The target is small ribosomal subunit protein uS10 from Alphaproteobacteria: MSGSQKITMYLRSYDSASLARAVSSIVETASRSGAKVSGPIPFPKRVRKFTVLRSPFANKEARDQFEIDSYCRLVILEIPEQFSSTVIEALKLLDLGSNVDVQIKAG

The starting design is a 75-residue minibinder: LAEEIRNKIAELAGDGLPEPYTRWIVVQFEKMARRGYPVDLEEVIEKYIEEIKSYSPEEYENTKEQVEEELAENQ

Predicted complex (target, then binder):
């Protein structure tokens, strides 16, 4: 039990290429720092749709529909306890780009 | 493996997940096993269920349709 910590990272982006680069950077950095990496684990592409009327005189069936896709990847790390803060700080200092959101959860 | 995953999803999600989501998850585990990724089956399935159930009702249906399209393209 003692000697390791489990951390779950959720990486989200609207750009799949940027997300793939960010995931690779995290996996490489974590592995180099001595963490055991499970992942990247893909989540379903999250789809939101929006409807916009083209004209005030158009009926509801004459609508435009727009789609926004969101990508998510899960990375699970097992980090030796003595290194956990160092690894987390190193990961937070990575420049993953402003279009990639990283959420870190203990546990 | 596929039956174990389906049973675990049903156990953790109550009535389970719609078949497209369940099948999609099975495909991901098969891909991970082929690549040699060591994963905790139960933990990862819990994460999938938590994420999918966090969707709004509209997102849940839109994403399910997207998953169905992805599964069909692999045939």
């Amino acid at each position: 039990m003692s000697g390791s910590q489990k951390i779950t990272m959720y990486l989200r982006s609207y750009d799949s290429a940027s997300l793939a680069r960010a995931v690779s950077s995290i996996v490489e950095t974590a592995s180099r720092s001595g963490a055991k990496v499970s992942g990247p684990i893909p989540f379903p592409k999250r789809v939101r749709k929006f409807t916009v009327l083209r004209s005030p005189f158009a009926n509801k069936e004459a609508r435009d529909q727009f789609e926004i896709d969101s990508y998510c990847r899960l990375v699970i790390l097992e980090i030796p306890e003595q290194f956990s803060s160092t690894v987390i700080e190193a990961l937070k200092l990575l420049d993953l780009g402003s279009n990639v959101d990283v959420q870190i959860k203990a546990g | 493996l596929a039956e174990e995953i389906r049973n675990k999803i049903a156990e953790l999600a109550g009535d389970g997940l719609p078949e497209p989501y369940t099948r999609w998850i099975v495909v991901q585990f098969e891909k991970m096993a082929r690549r040699g990724y060591p994963v905790d089956l139960e933990e990862v399935i819990e994460k999938y269920i938590e994420e999918i159930k966090s969707y709004s009702p509209e997102e849940y249906e839109n994403t399910k349709e997207q998953v169905e399209e992805e599964l069909a393209e692999n045939q």

The site centres on a hydrophobic target loop containing I41, P42, F43 and P44. Nearby strands add nonpolar L74 and I76, basic K6, R12 and K36, and the largely basic stretch from R46 to K49. All structures and outcomes here are computed predictions, not measurements. Each mutant is made from, and compared with, the parent, meaning the best design so far.

The first mutant combines Y21F, M32E, I52N and Y55Q. Binder Y21 and I52 rest on target P44, M32 on target I41, and Y55 on target R46. Following these mutations, the binder is predicted to bind far more weakly. No reliable pose emerges, plausibly because E32 and N52 bring polar groups to the hydrophobic loop.

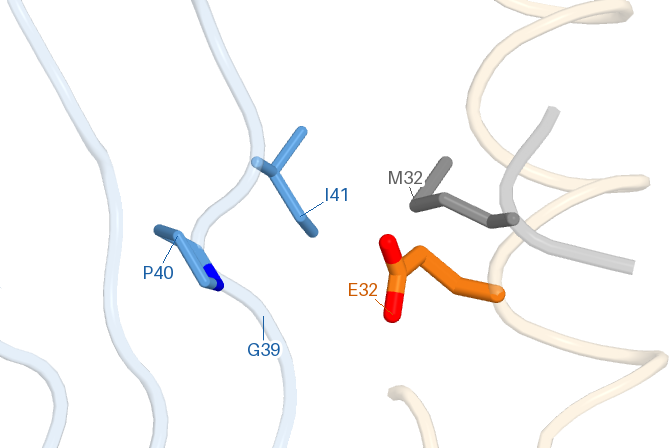
M32E beside target G39, P40 and I41, with the old side chain gray, the new one orange and target residues blue. In every panel, a dashed line is a polar contact in that particular model; the description keeps to bonds found in a majority of the models.

Next come E43I, K47V, Y48I and E59W. The binder's glutamates pair with target K6, R46 and R48, its K47 touches target T8 and L74, and its Y48 hydrogen-bonds to the target P42 backbone. This is likely a much poorer binder than the parent. It cannot be placed with confidence, perhaps because several polar anchors disappear together.

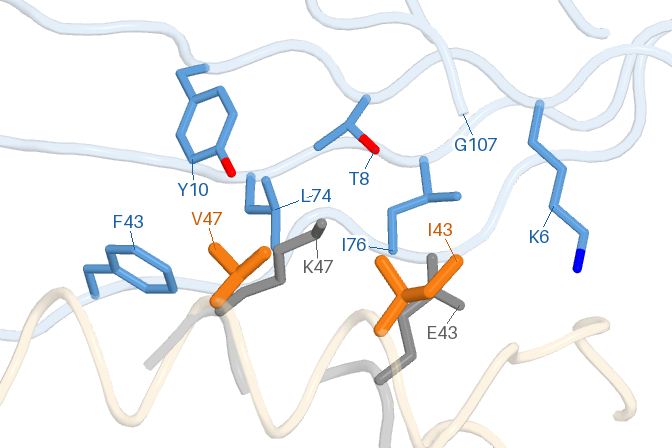
K47V and E43I near target K6, T8 and L74.

P38I, E43R, E51A and E65D alter a backbone partner of target S38 and glutamates that pair with target K6, R12, R46 and K49. With these, the modelled complex seems more loosely bound. The backbone bond survives, but those salt bridges vanish, and the new arginine probably repels nearby target K6.

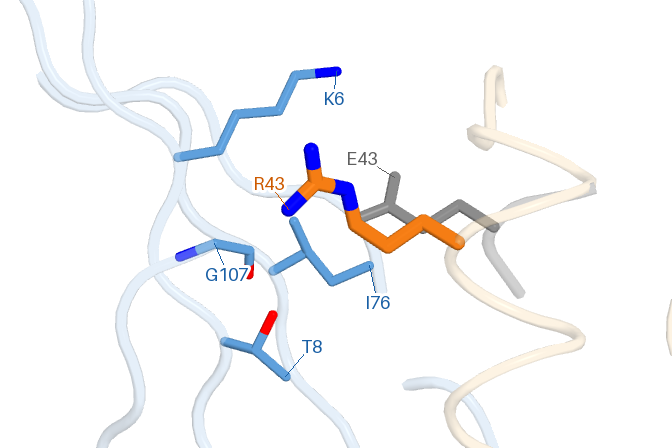
E43R near target K6 and G107.

P38D, K47M, Y55M and Q66N replace residues touching, respectively, target S38, T8 and L74, R46, and K45 and V47. Predicted binding strength grows, and this mutant becomes the parent. Binder D38 keeps the backbone bond and adds a salt bridge to target K36, though it also lies near target E78. The methionines lie against target L74 and R46. The added charge pair and a nonpolar partner for target L74 may both help.

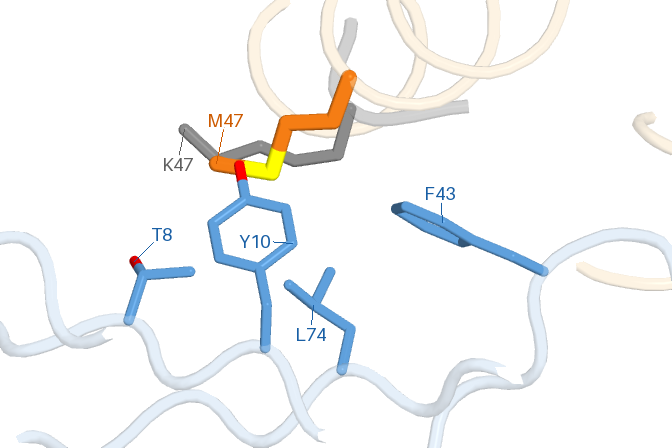
K47M beside target T8, Y10, F43 and L74.

M32V, R35E, Y48W and M55D follow. Binder M32 and M55 touch target I41 and R46, R35 grazes target P40, and Y48 holds target P42 and F43. The set is predicted to be highly detrimental to binding. No trustworthy pose results, and one possible cause is that tryptophan adds bulk while lacking tyrosine's hydroxyl.

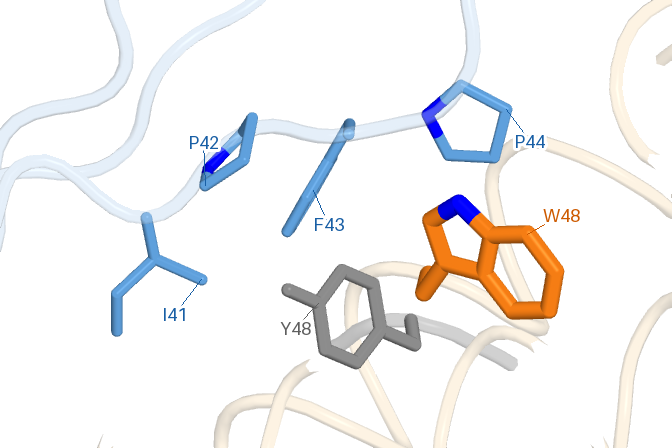
Y48W at target I41, P42, F43 and P44.

I52N and S54N change an isoleucine resting on target P44 and a serine hydrogen-bonded to target R46. In the prediction, this mutant binds more weakly than the parent. Binder N54 makes a backbone bond to that arginine, but N52 leaves the proline and D38 loses its bonds. The proline ring probably prefers a nonpolar neighbour.

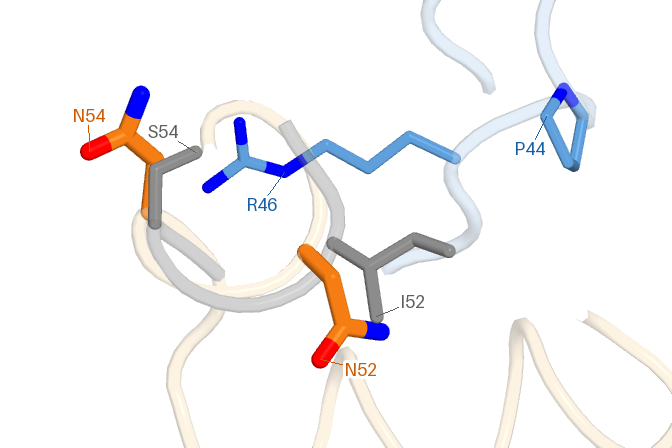
S54N and I52N near target P44 and R46.

W24F, Y37F, V44M and Y48I alter three aromatics lining target S38 to P44, plus a valine grazing target I76. Following these mutations, weaker binding is expected. Binder M44 reaches target S38, I41, L74 and I76, but the tyrosines' hydrogen bonds to the target G39 and P42 backbone are gone. Extra packing apparently does not compensate.

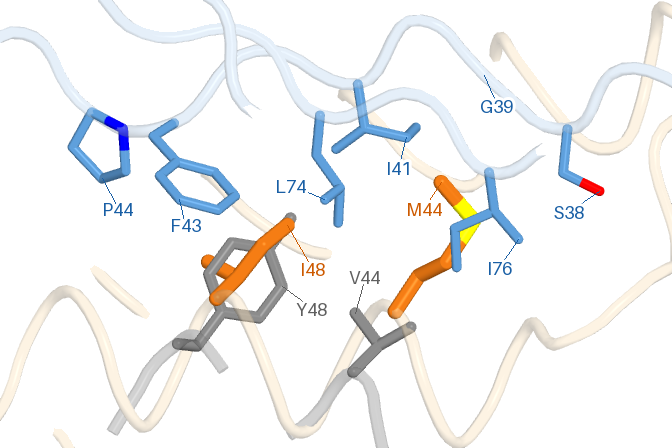
Y48I and V44M among target I41, F43, L74 and I76.

In E51R, S54K, N62R and T63D, the first two positions hold target R46, with binder E51 also pairing with target R12. The others bond to the target backbone at K45 and V47. The modelled complex seems looser. The pose shifts, binder K54 and R62 lose steady contact, and R51 sits near target R46, suggesting charge repulsion.

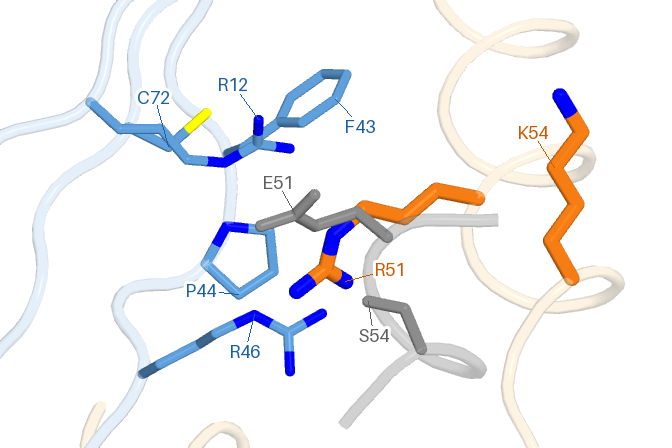
E51R and S54K near target R12, F43 and R46.

Q28N, M47L, N62Y and V67A come next. Binder Q28 and V67 skim the target loop, M47 touches target L74, and N62 bonds to the target V47 backbone. Computed binding strength shrinks. Binder L47 and Y62 keep their packing partners, but the backbone bond disappears, which may account for the decline.

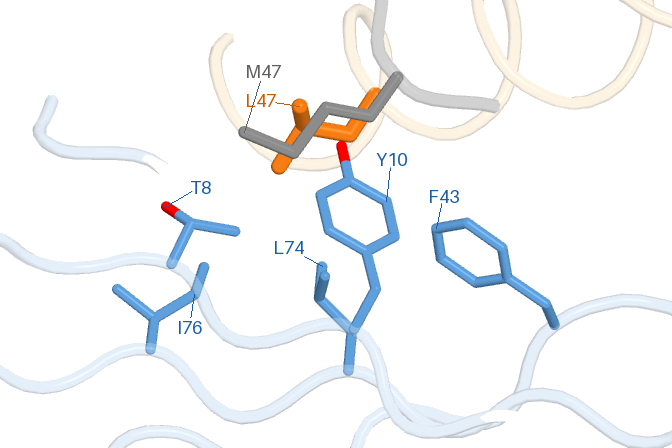
M47L near target T8, L74 and I76.

V39L, I52D, E58A and N66Y replace residues resting on target I76, P44 and V47, with binder E58 making only glancing contact. Together they are predicted to harm binding severely. Binder L39 moves to target I41 and Y66 to target K45, while D52 disengages and D38 loses its bonds. Again, a polar residue seems ill suited to target P44.

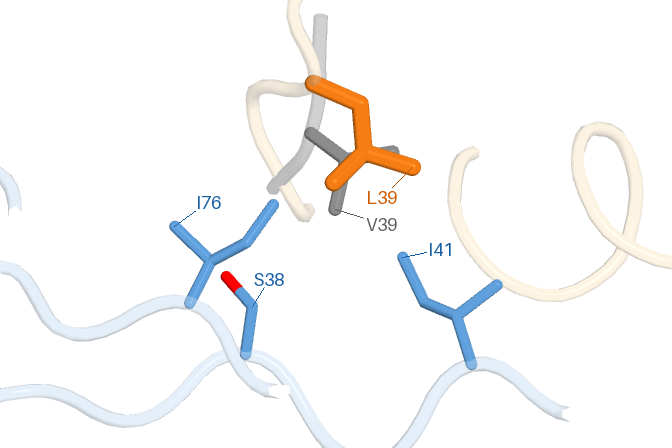
V39L near target S38, I41 and I76.

Y21I and E51L replace a tyrosine brushing target P44 and the glutamate bridging target R12 and R46. This mutant is expected to bind more weakly than the parent. The leucine settles against target F43 and P44, and the pose shifts. Nonpolar contact here is probably a poor exchange for the salt bridges.

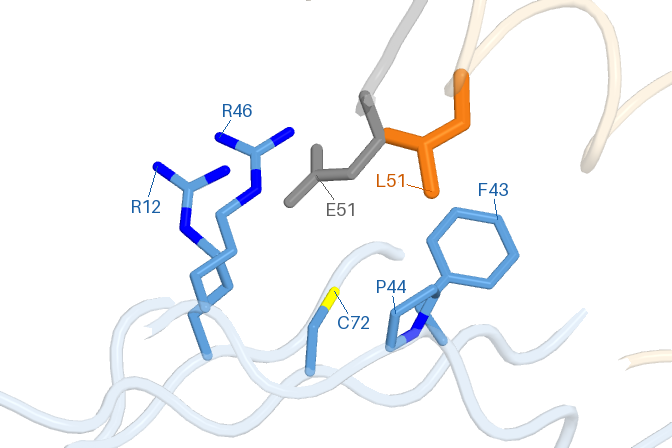
E51L among target R12, F43, P44 and R46.

Among R35F, Y37A, D40A and E58M, only binder Y37 starts with substantial contact, along target S38, G39 and I41. Following these mutations, the binder is predicted to hold the target more weakly. Binder M58 reaches target R48, but F35, A37 and A40 make no lasting contact. Losing the tyrosine's ring and hydrogen bond is the likeliest cause.

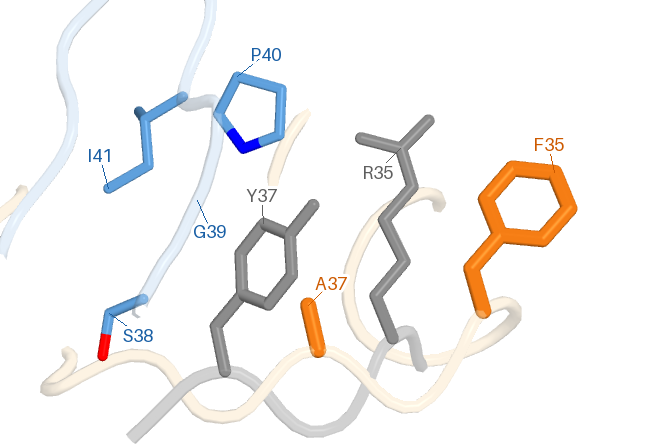
Y37A and R35F along target S38 to I41.

W24L, Y37H, S54E and N62M change the tryptophan covering target F43 and P44, and hydrogen-bond partners of target G39, R46 and V47. The prediction is a far poorer binder than the parent. Its placement is uncertain, possibly because contacts along the whole loop and adjoining strand are disturbed at once.

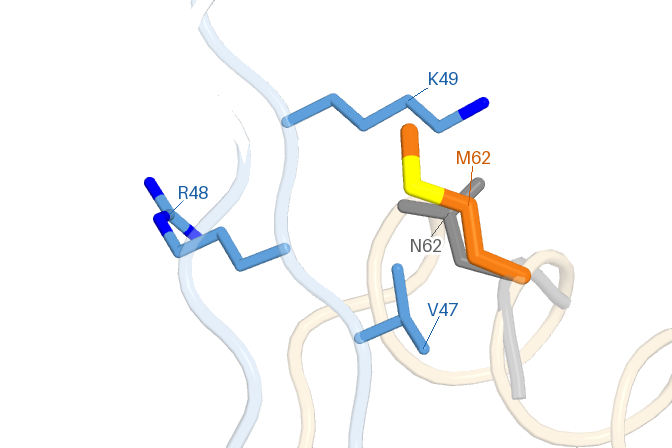
N62M beside target V47, R48 and K49.

M32L and E59D alter a methionine on target I41 and a glutamate that pairs with target R46 and leans on target R48. With both, the predicted complex seems more loosely bound. Leucine keeps its contact, whereas aspartate loses the salt bridge, presumably because it is one carbon shorter.

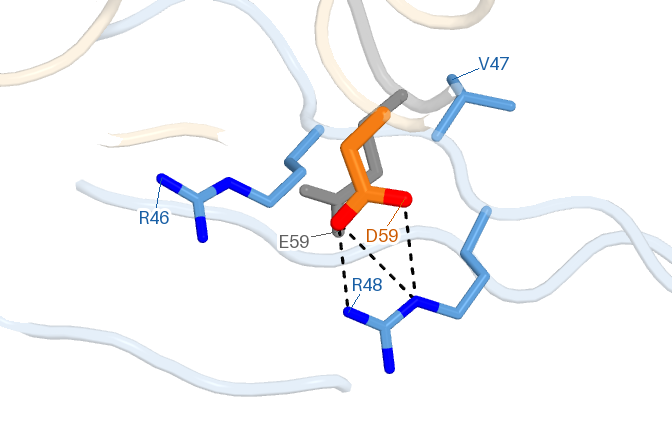
E59D beside target R46, V47 and R48.

I5A and T63S change an isoleucine with no lasting target contact and a threonine bonded to the target K45 and V47 backbone. Predicted binding strength grows, making this the new parent. Serine keeps both bonds, binder E58 gains one to the target K49 backbone, and binder E59 adds a salt bridge to target R48. The smaller serine may let its helix settle better, though I5A could also contribute.

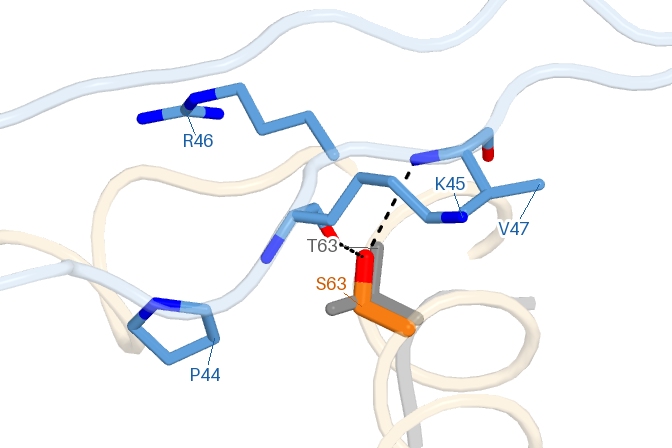
T63S along target P44 to V47.

R35E, M55E, E59V and N62D follow. Binder R35 skims target P40, M55 touches target R46, E59 pairs with target R46 and R48, and N62 bonds to target V47. The set is predicted to be strongly detrimental. Binder E55 now pairs with target R46 and D62 bonds to the target K49 backbone, but these apparently cannot replace the bonds lost at binder positions 59 and 62.

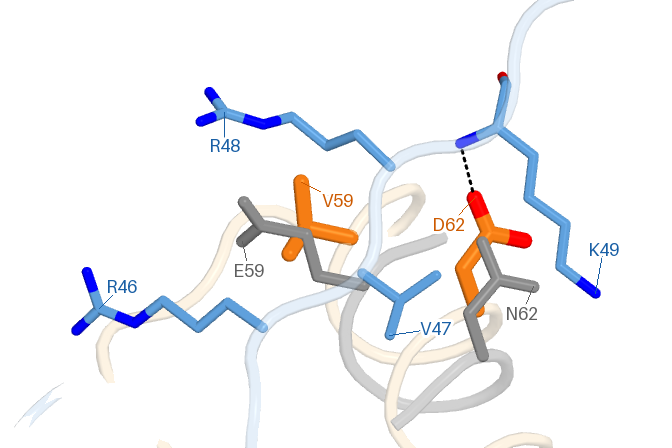
N62D and E59V along target R46 to K49.

E43D, E58H, E59N and N62M alter residues that pair with target K6, R46 and R48 or bond to the target backbone at K49 and V47. This is likely a much weaker binder than the parent. Binder D43 and H58 preserve their bonds, so suspicion falls on N59, which loses the salt bridges, and M62, which packs without hydrogen bonding.

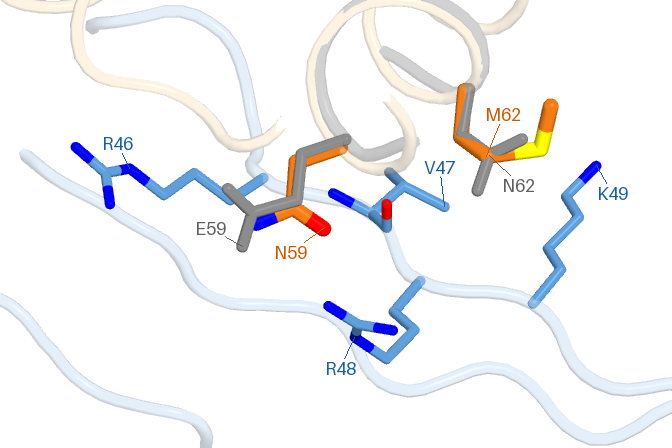
N62M and E59N along target R46 to K49.

T22I, V27F, K31Q and E50D all replace residues lacking persistent target contact. This mutant is predicted to bind more strongly than the parent, and its mutations are kept. The new residues also make no stable contact. Binder Q28 regains its hold on target P42, but the contacts do not clearly explain the gain.

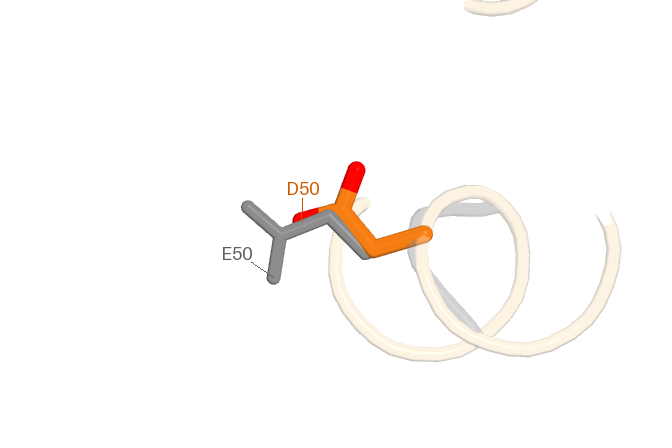
E50D, with no target residue near enough to be drawn.

That mutant is the best overall, with far stronger predicted binding than the start. It carries I5A, T22I, V27F, K31Q, P38D, K47M, E50D, Y55M, T63S and Q66N: LAEEARNKIAELAGDGLPEPYIRWIVFQFEQMARRGYDVDLEEVIEMYIDEIKSMSPEEYENSKENVEEELAENQ

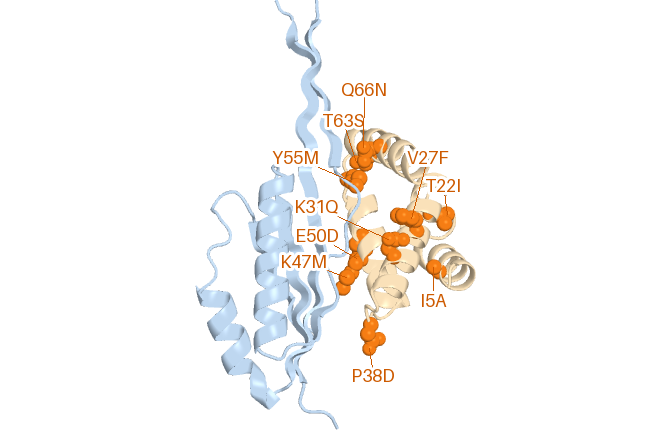
The final complex, with the target pale blue, the binder pale orange and side chains that differ from the start as orange spheres.

Because mutations always come in groups, preferences at single positions are inferences. Over the target's hydrophobic loop, the predictions favor binder W24, nonpolar M32 and I52, and tyrosines at 37 and 48 that both pack and hydrogen-bond to the target backbone. Around it they favor well-placed acids: binder E51 for target R12 and R46, full-length E59 for target R46 and R48, and probably D38 for target K36. Binder M47 appears to suit target L74, while N62 and a small hydroxyl side chain at 63 secure the target backbone at K45 and V47. The predictions disfavor polar residues at binder positions 32 and 52, arginine at 43 or 51 facing the target's positive charges, and trading salt bridges or backbone hydrogen bonds for packing alone.